Target, a DUF2190 family protein from Crateriforma conspicua: MSATFKHGRPLMIDHTPGSDVTAGDVVELAACVRIAHSDIPSGQLGALASGGGVYEVDKVSAQAWADGESIYWDDSAELFTTVSTDNTLAGKAAAAAANPSDTGLLQHIV

Starting design, an 84-residue minibinder: GPLEELLRMLRRLGERAASGSIDAFLMERITRSPRVRRAVIRERRGRIVIEVDLDEEYMTPEDRELLRRAKREFRERGVRLVQI

Modelled complex:
């Protein structure tokens, strides 16, 4: 679980995963991420949140976030980061976060 | 090349940390590497996470692919390698 929904009105989009998805999982796509609010077994039709929510998320520890800064998903580490290289844009920081800190607030934007 | 050597040291550091030891000698060698501005190793949610600030100025496309492959391989071994 990498993202915990806090508030907002997410747009939900149909998704049939190729492997099991667990609530709080971040699903990386070609140019965005979507976030699971419930478990979706492999091969079953479910839904993923596609923007419009604010989430408390797992972040790179030794990195500060500025409020409103662009935030990316590092799929290999399963962490959110300000580093854009080889990562997928996920939204904006919804608040500042300290260096170090284990979590931050993400405004999920698709 | 120098990136391969760095990645081997990071892999070994992660393996030692997963076995319960932080190898101070490897940490010192890693932080002295020309491409590393800083490195931090920690445990989070039962996983070893290595956070590394890499100078990417002169990385070739081959270097970038090597780094991507290494990040996937680390994940497969239960260690997370992440850039900061």
């Amino acid at each position: 679980m990498s993202a915990t929904f806090k508030h907002g009105r997410p747009l939900m989009i149909d998704h049939t995963p190729g492997s099991d998805v667990t609530a709080g999982d971040v699903v990386e796509l070609a140019a965005c991420v979507r976030i699971a609010h419930s478990d979706i077994p492999s091969g079953q039709l479910g839904a993923l949140a596609s923007g419009g929510g604010v989430y408390e998320v797992d972040k790179v520890s030794a990195q500060a976030w500025a409020d409103g800064e662009s935030i990316y998903w590092d799929d290999s580490a399963e962490l959110f980061t300000t580093v854009s290289t080889d990562n997928t844009l996920a939204g904006k920081a919804a608040a500042a976060a300290a260096n170090p800190s284990d979590t931050g607030l993400l405004q999920h934007i698709v | 090349g120098p990136l391969e050597e760095l990645l081997r040291m990071l892999r070994r550091l992660g393996e030692r940390a997963a076995s319960g030891s932080i190898d101070a000698f490897l940490m010192e060698r890693i932080t002295r590497s020309p491409r590393v501005r800083r490195a931090v190793i920690r445990e989070r949610r039962g996983r070893i996470v290595i956070e590394v600030d890499l100078d990417e100025e002169y990385m070739t496309p081959e270097d970038r692919e090597l780094l991507r492959r290494a990040k996937r391989e680390f994940r497969e071994r239960g260690v997370r390698l992440v850039q900061i």

The site is largely acidic. Target Asp58, Asp74, Asp75, Glu78, Asp86 and Asp102 pair with basic side chains of the starting binder, while the uncharged target stretch from Val60 to Ala62 offers packing surface and backbone hydrogen bonds. All structures and binding effects described here are computed predictions rather than measurements. Each mutant carries one or more swaps in the parent sequence, meaning the best binder design up to that point.

E51L/E56H/K71H is predicted to impair binding severely, and the mutant cannot be placed reliably on the target. Leucine cannot make the hydrogen bonds from binder Glu51 to the backbone of target Ser61 and Ala62, and a mostly neutral histidine is a poor substitute for Lys71 opposite target Asp74. Either loss could contribute, whereas binder Glu56 only grazes the target.

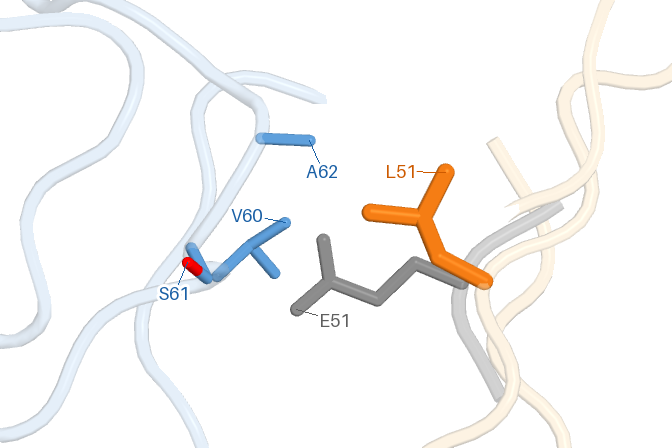
E51L laid onto the parent's pose near target Val60, Ser61 and Ala62, with the old side chain gray, the new one orange and target residues blue. These views use one predicted model apiece and draw its polar contacts as dashes; the text counts only contacts that most of the models share.

With R44Y, predicted affinity rises, and this mutant becomes the parent sequence. Binder Arg44, on the first strand, forms a salt bridge to target Asp58 and hydrogen bonds to the target backbone. Tyrosine exchanges these for a hydrogen bond to Asp58 while still lying against Asp58 and Asp102, and binder Arg42 and Arg45 gain contacts. A flat ring may suit this surface better than a flexible charged chain.

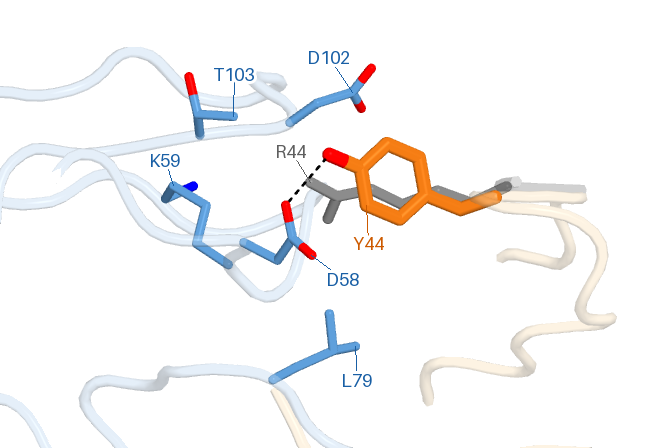
R44Y beside target Asp58, Lys59, Leu79 and Asp102.

R45G is predicted to be highly damaging, leaving no dependable binding geometry. In the parent, the binder's loop residue Arg45 rests against target Asp58 and pairs with its charge. Glycine removes that side chain and may also loosen the loop.

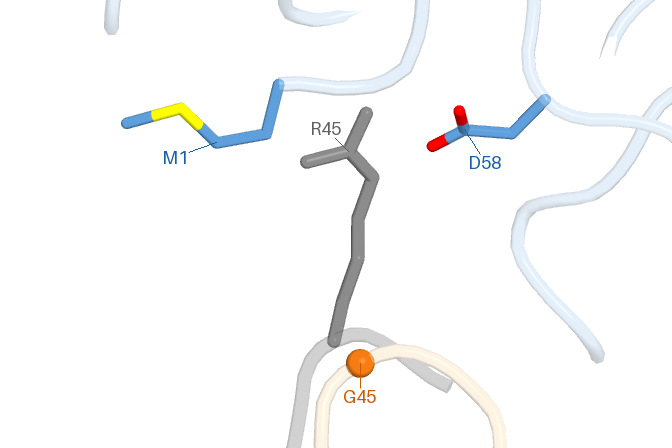
R45G with target Met1 and Asp58.

Predicted affinity falls steeply for R64M/K71M/R75M, and no convincing complex emerges. The original residues, all on the binder's third helix, form salt bridges to target Asp86, Asp74 and Glu78, respectively. Methionine is long but uncharged, which suggests that the helix's positive charge matters collectively.

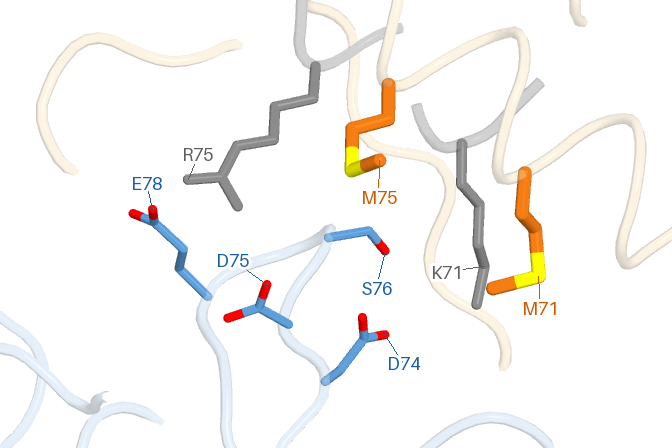
R75M and K71M opposite target Asp74, Asp75, Ser76 and Glu78.

T31S/Y44T/E56P is predicted to impair binding. The binder's short Thr44 only brushes target Asp102, losing the tyrosine's packing and its hydrogen bond to target Asp58. Binder positions 31 and 56 have little or no target contact, so position 44 is the likeliest cause, although effects of the other swaps on the fold cannot be excluded.

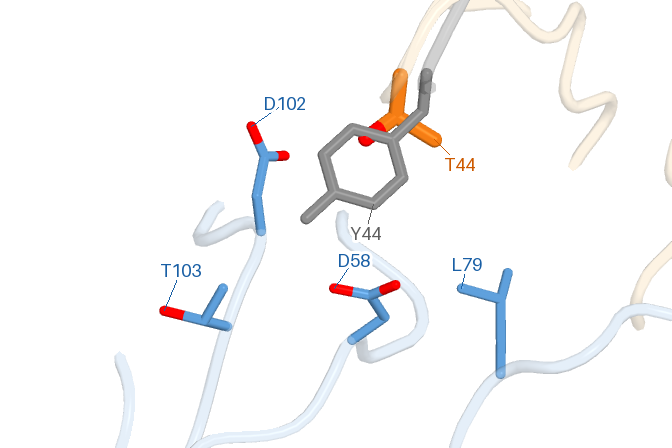
Y44T near target Asp58, Leu79 and Asp102.

For G1S/R45G, predicted affinity falls sharply, and the binder's placement is uncertain. Binder Gly1 has no lasting contact with the target in the parent. Removing Arg45, a partner of target Asp58, has the same effect alone and probably accounts for this result.

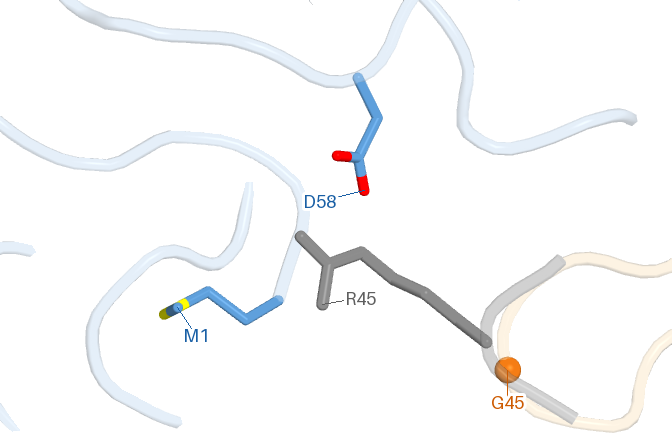
The R45G swap beside target Met1 and Asp58.

E51Q is predicted to be advantageous and is carried forward. On the binder's second strand, glutamine keeps the glutamate's hydrogen bonds to target Ser61 and the backbone of Ser61 and Ala62. Binder Val40 gains packing against Ala62, while Arg42 and Val82 give up some contacts. A neutral amide can both donate and accept hydrogen bonds, and is plausibly easier to accommodate than a carboxylate on this acidic target.

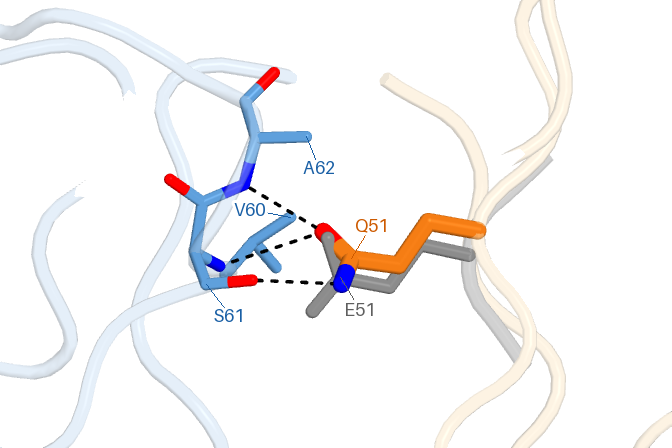
E51Q alongside target Val60, Ser61 and Ala62.

L3M/Y44F/K71R is predicted to improve binding, and all three swaps enter the parent sequence. Binder Phe44 loses the hydrogen bond to target Asp58 but extends its packing to the hydrophobic target Leu79. Binder Arg71 retains the salt bridge to target Asp74 and adds hydrogen bonds to Ser76 and Asn87. Elsewhere, binder Gln83 settles against target Val83, and position 3 stays out of contact. This mutant alone cannot apportion the gain.

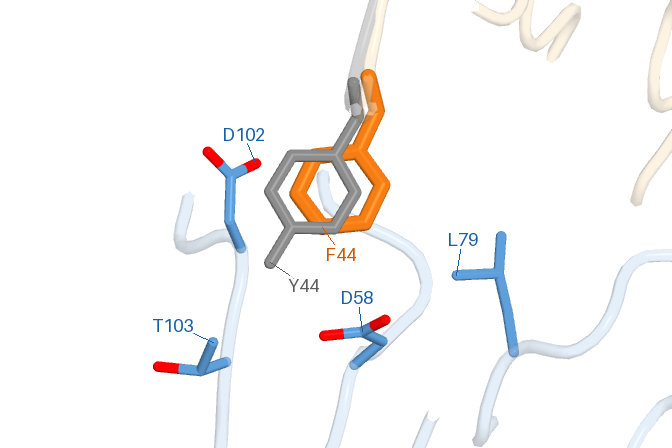
Y44F among target Asp58, Leu79, Asp102 and Thr103.

F44Y/R71Q is predicted to be strongly damaging. Binder Tyr44 recovers its hydrogen bond to target Asp58 but loses Leu79, while the neutral Gln71 forfeits the arginine's salt bridge and hydrogen bonds, merely skimming target Asp74 and Ser76. Reduced hydrophobic contact and lost charge may both contribute.

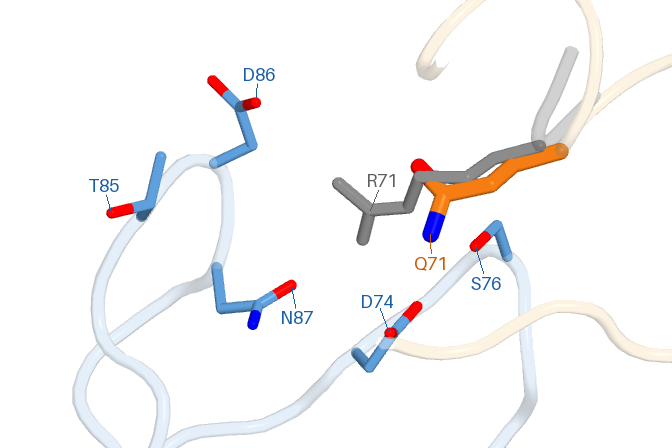
R71Q near target Asp74, Ser76 and Asn87.

With F44R alone, predicted affinity falls greatly, and the complex has no well-defined arrangement. The swap restores the starting residue and removes the ring lying against target Asp58, Leu79 and Asp102. Despite the neighboring acids, aromatic packing appears more valuable here than positive charge.

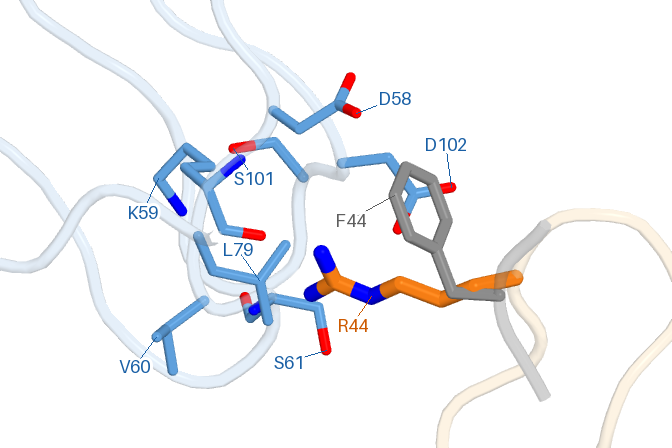
F44R laid onto the parent's pose, with target Asp58, Lys59, Leu79 and Asp102.

I84F is predicted to impair binding substantially. At the binder's C terminus, phenylalanine still contacts target Ala62 and adds a backbone hydrogen bond to target Gln63. However, binder Arg38 and Val40 lose their contacts with Ala62, and Gln51 loses its bond to the target Ser61 backbone. The bulkier residue may shift this part of the interface, at a cost that new packing by binder Arg42 and Gln51 does not repay.

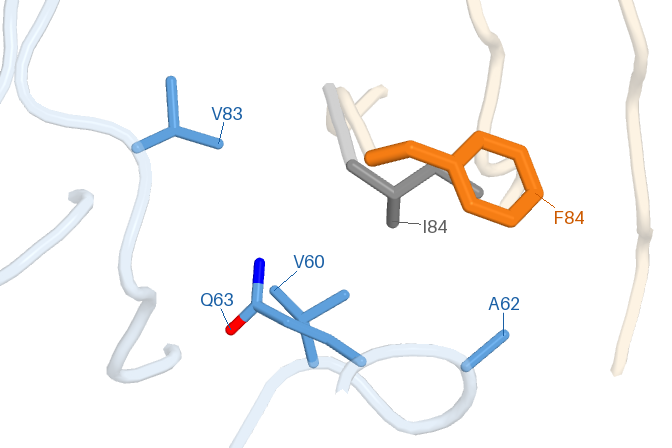
I84F beside target Val60, Ala62, Gln63 and Val83.

Predicted affinity falls with F44L. Binder Leu44 keeps the contact with target Asp102 but no longer lies against Asp58 or Leu79. Hydrophobicity alone therefore seems insufficient without the reach and breadth of the ring.

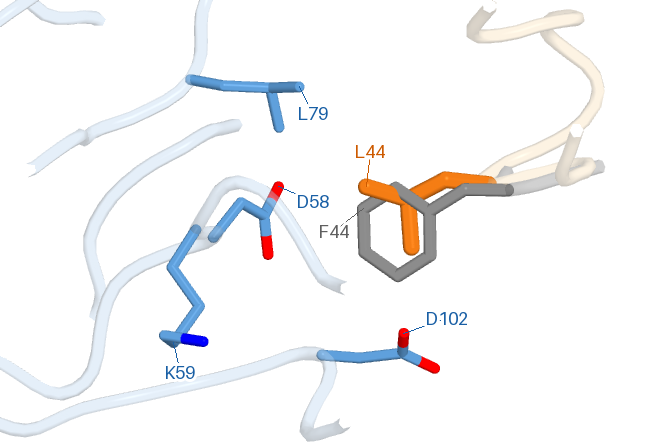
F44L with target Asp58, Leu79 and Asp102.

A18Q/F44R/R71K is predicted to be damaging. Binder Arg44 forms a salt bridge to target Asp58 but loses Leu79, and Lys71 still pairs with target Asp74 without the hydrogen bonds to Ser76 and Asn87. Binder position 18 remains off the interface. The penalty is smaller than for F44R alone, a difference the contacts do not explain.

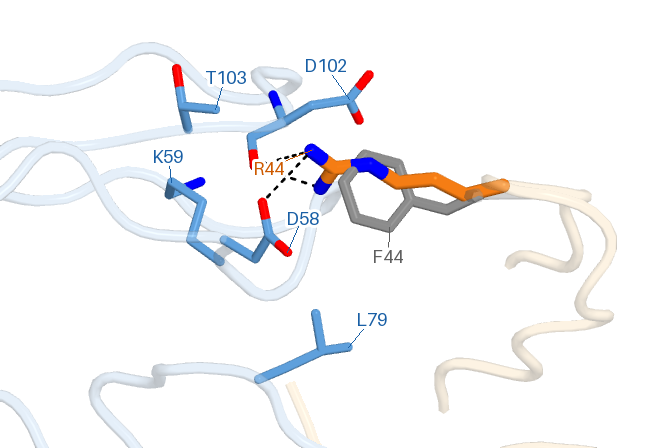
F44R near target Asp58, Lys59, Leu79 and Asp102.

Predicted affinity rises with R42K/R45K, which becomes the parent sequence. The salt bridges persist, from binder Lys42 to target Asp102 and from binder Lys45 to target Asp58. Lys45 also gains a hydrogen bond to the backbone of target Met1, a possible source of the benefit, though neither swap is tested separately.

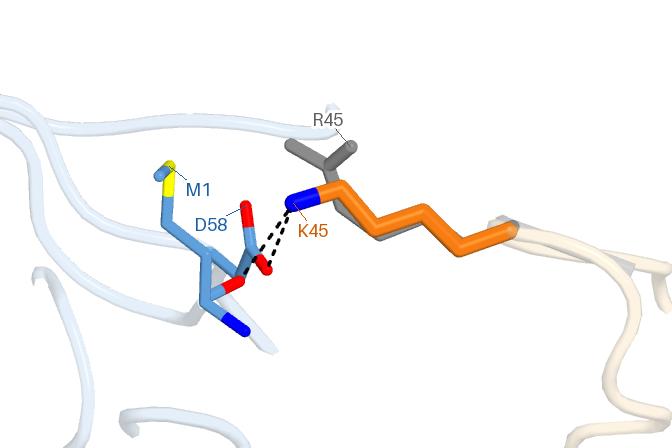
R45K next to target Met1 and Asp58.

R71K is predicted to be tolerated, with essentially no change, and the parent sequence keeps arginine. In this mutant, binder Lys71 makes only glancing contact with target Asp74 and Ser76, so the arginine's salt bridge and hydrogen bonds appear dispensable, at least while a positive charge remains nearby. This also hints that Y44F supplies much of the gain in L3M/Y44F/K71R.

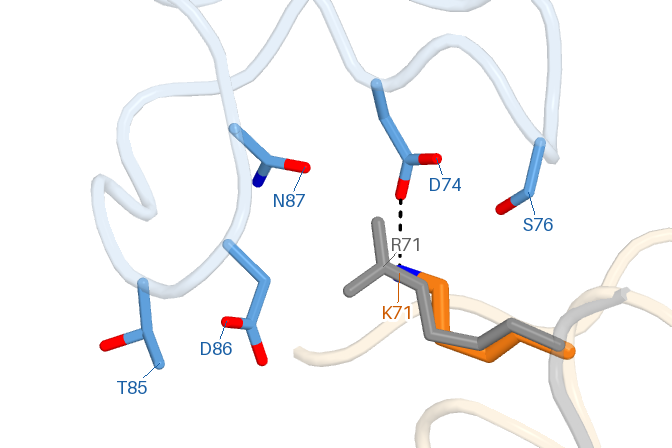
R71K opposite target Asp74, Ser76 and Asn87.

F44D/K45G/Q51R is predicted to impair binding drastically, and no credible docked structure results. In the binder, Asp44 puts a negative charge where the ring meets target Asp58 and Asp102, Gly45 removes a salt bridge, and Arg51 brings a longer side chain to the hydrogen-bonding site at target Ser61 and Ala62. Each could be harmful, but their effects are not separable here.

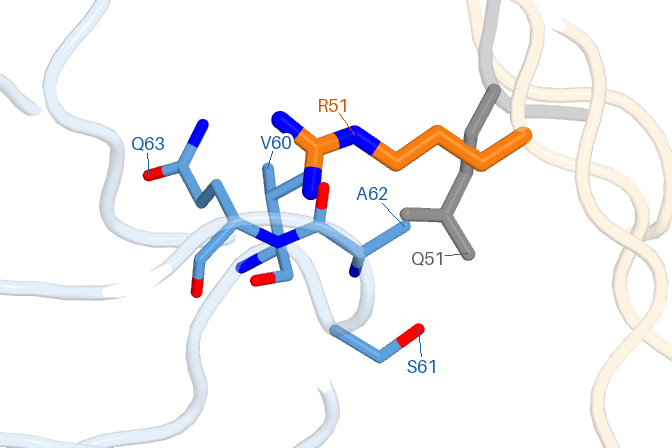
Q51R laid onto the parent's pose, with target Val60, Ser61, Ala62 and Gln63.

The best design overall carries L3M/R42K/R44F/R45K/E51Q/K71R. Its predicted affinity is far above that of the starting design, and its interface is modelled with confidence.

Final sequence: GPMEELLRMLRRLGERAASGSIDAFLMERITRSPRVRRAVIKEFKGRIVIQVDLDEEYMTPEDRELLRRARREFRERGVRLVQI

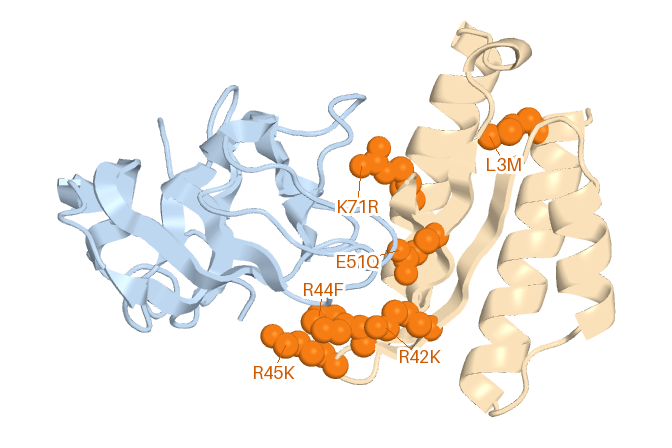
The whole final complex, with the target pale blue, the binder pale orange and side chains that differ from the start as orange spheres.

Against this target, the predictions favor a basic binding face with an aromatic ring at binder position 44, preferably phenylalanine, spanning target Asp58, Leu79 and Asp102. Beside it, they favor lysines at positions 42 and 45, pairing with target Asp102 and Asp58, and a neutral glutamine at position 51, bonding to the backbone of target Ser61 and Ala62. The binder's third helix is best kept positive at positions 64, 71 and 75 as a group, with arginine or lysine serving at 71. Binder Arg47, Arg68 and Arg80 supply further modelled salt bridges, although their importance is untested. Isoleucine is preferred to phenylalanine at position 84, apparently because it lets binder Arg38 and Val40 stay on target Ala62. The predictions disfavor glycine at position 45, small, aliphatic or charged residues at position 44, and combinations of swaps that strip positive charge from the third helix.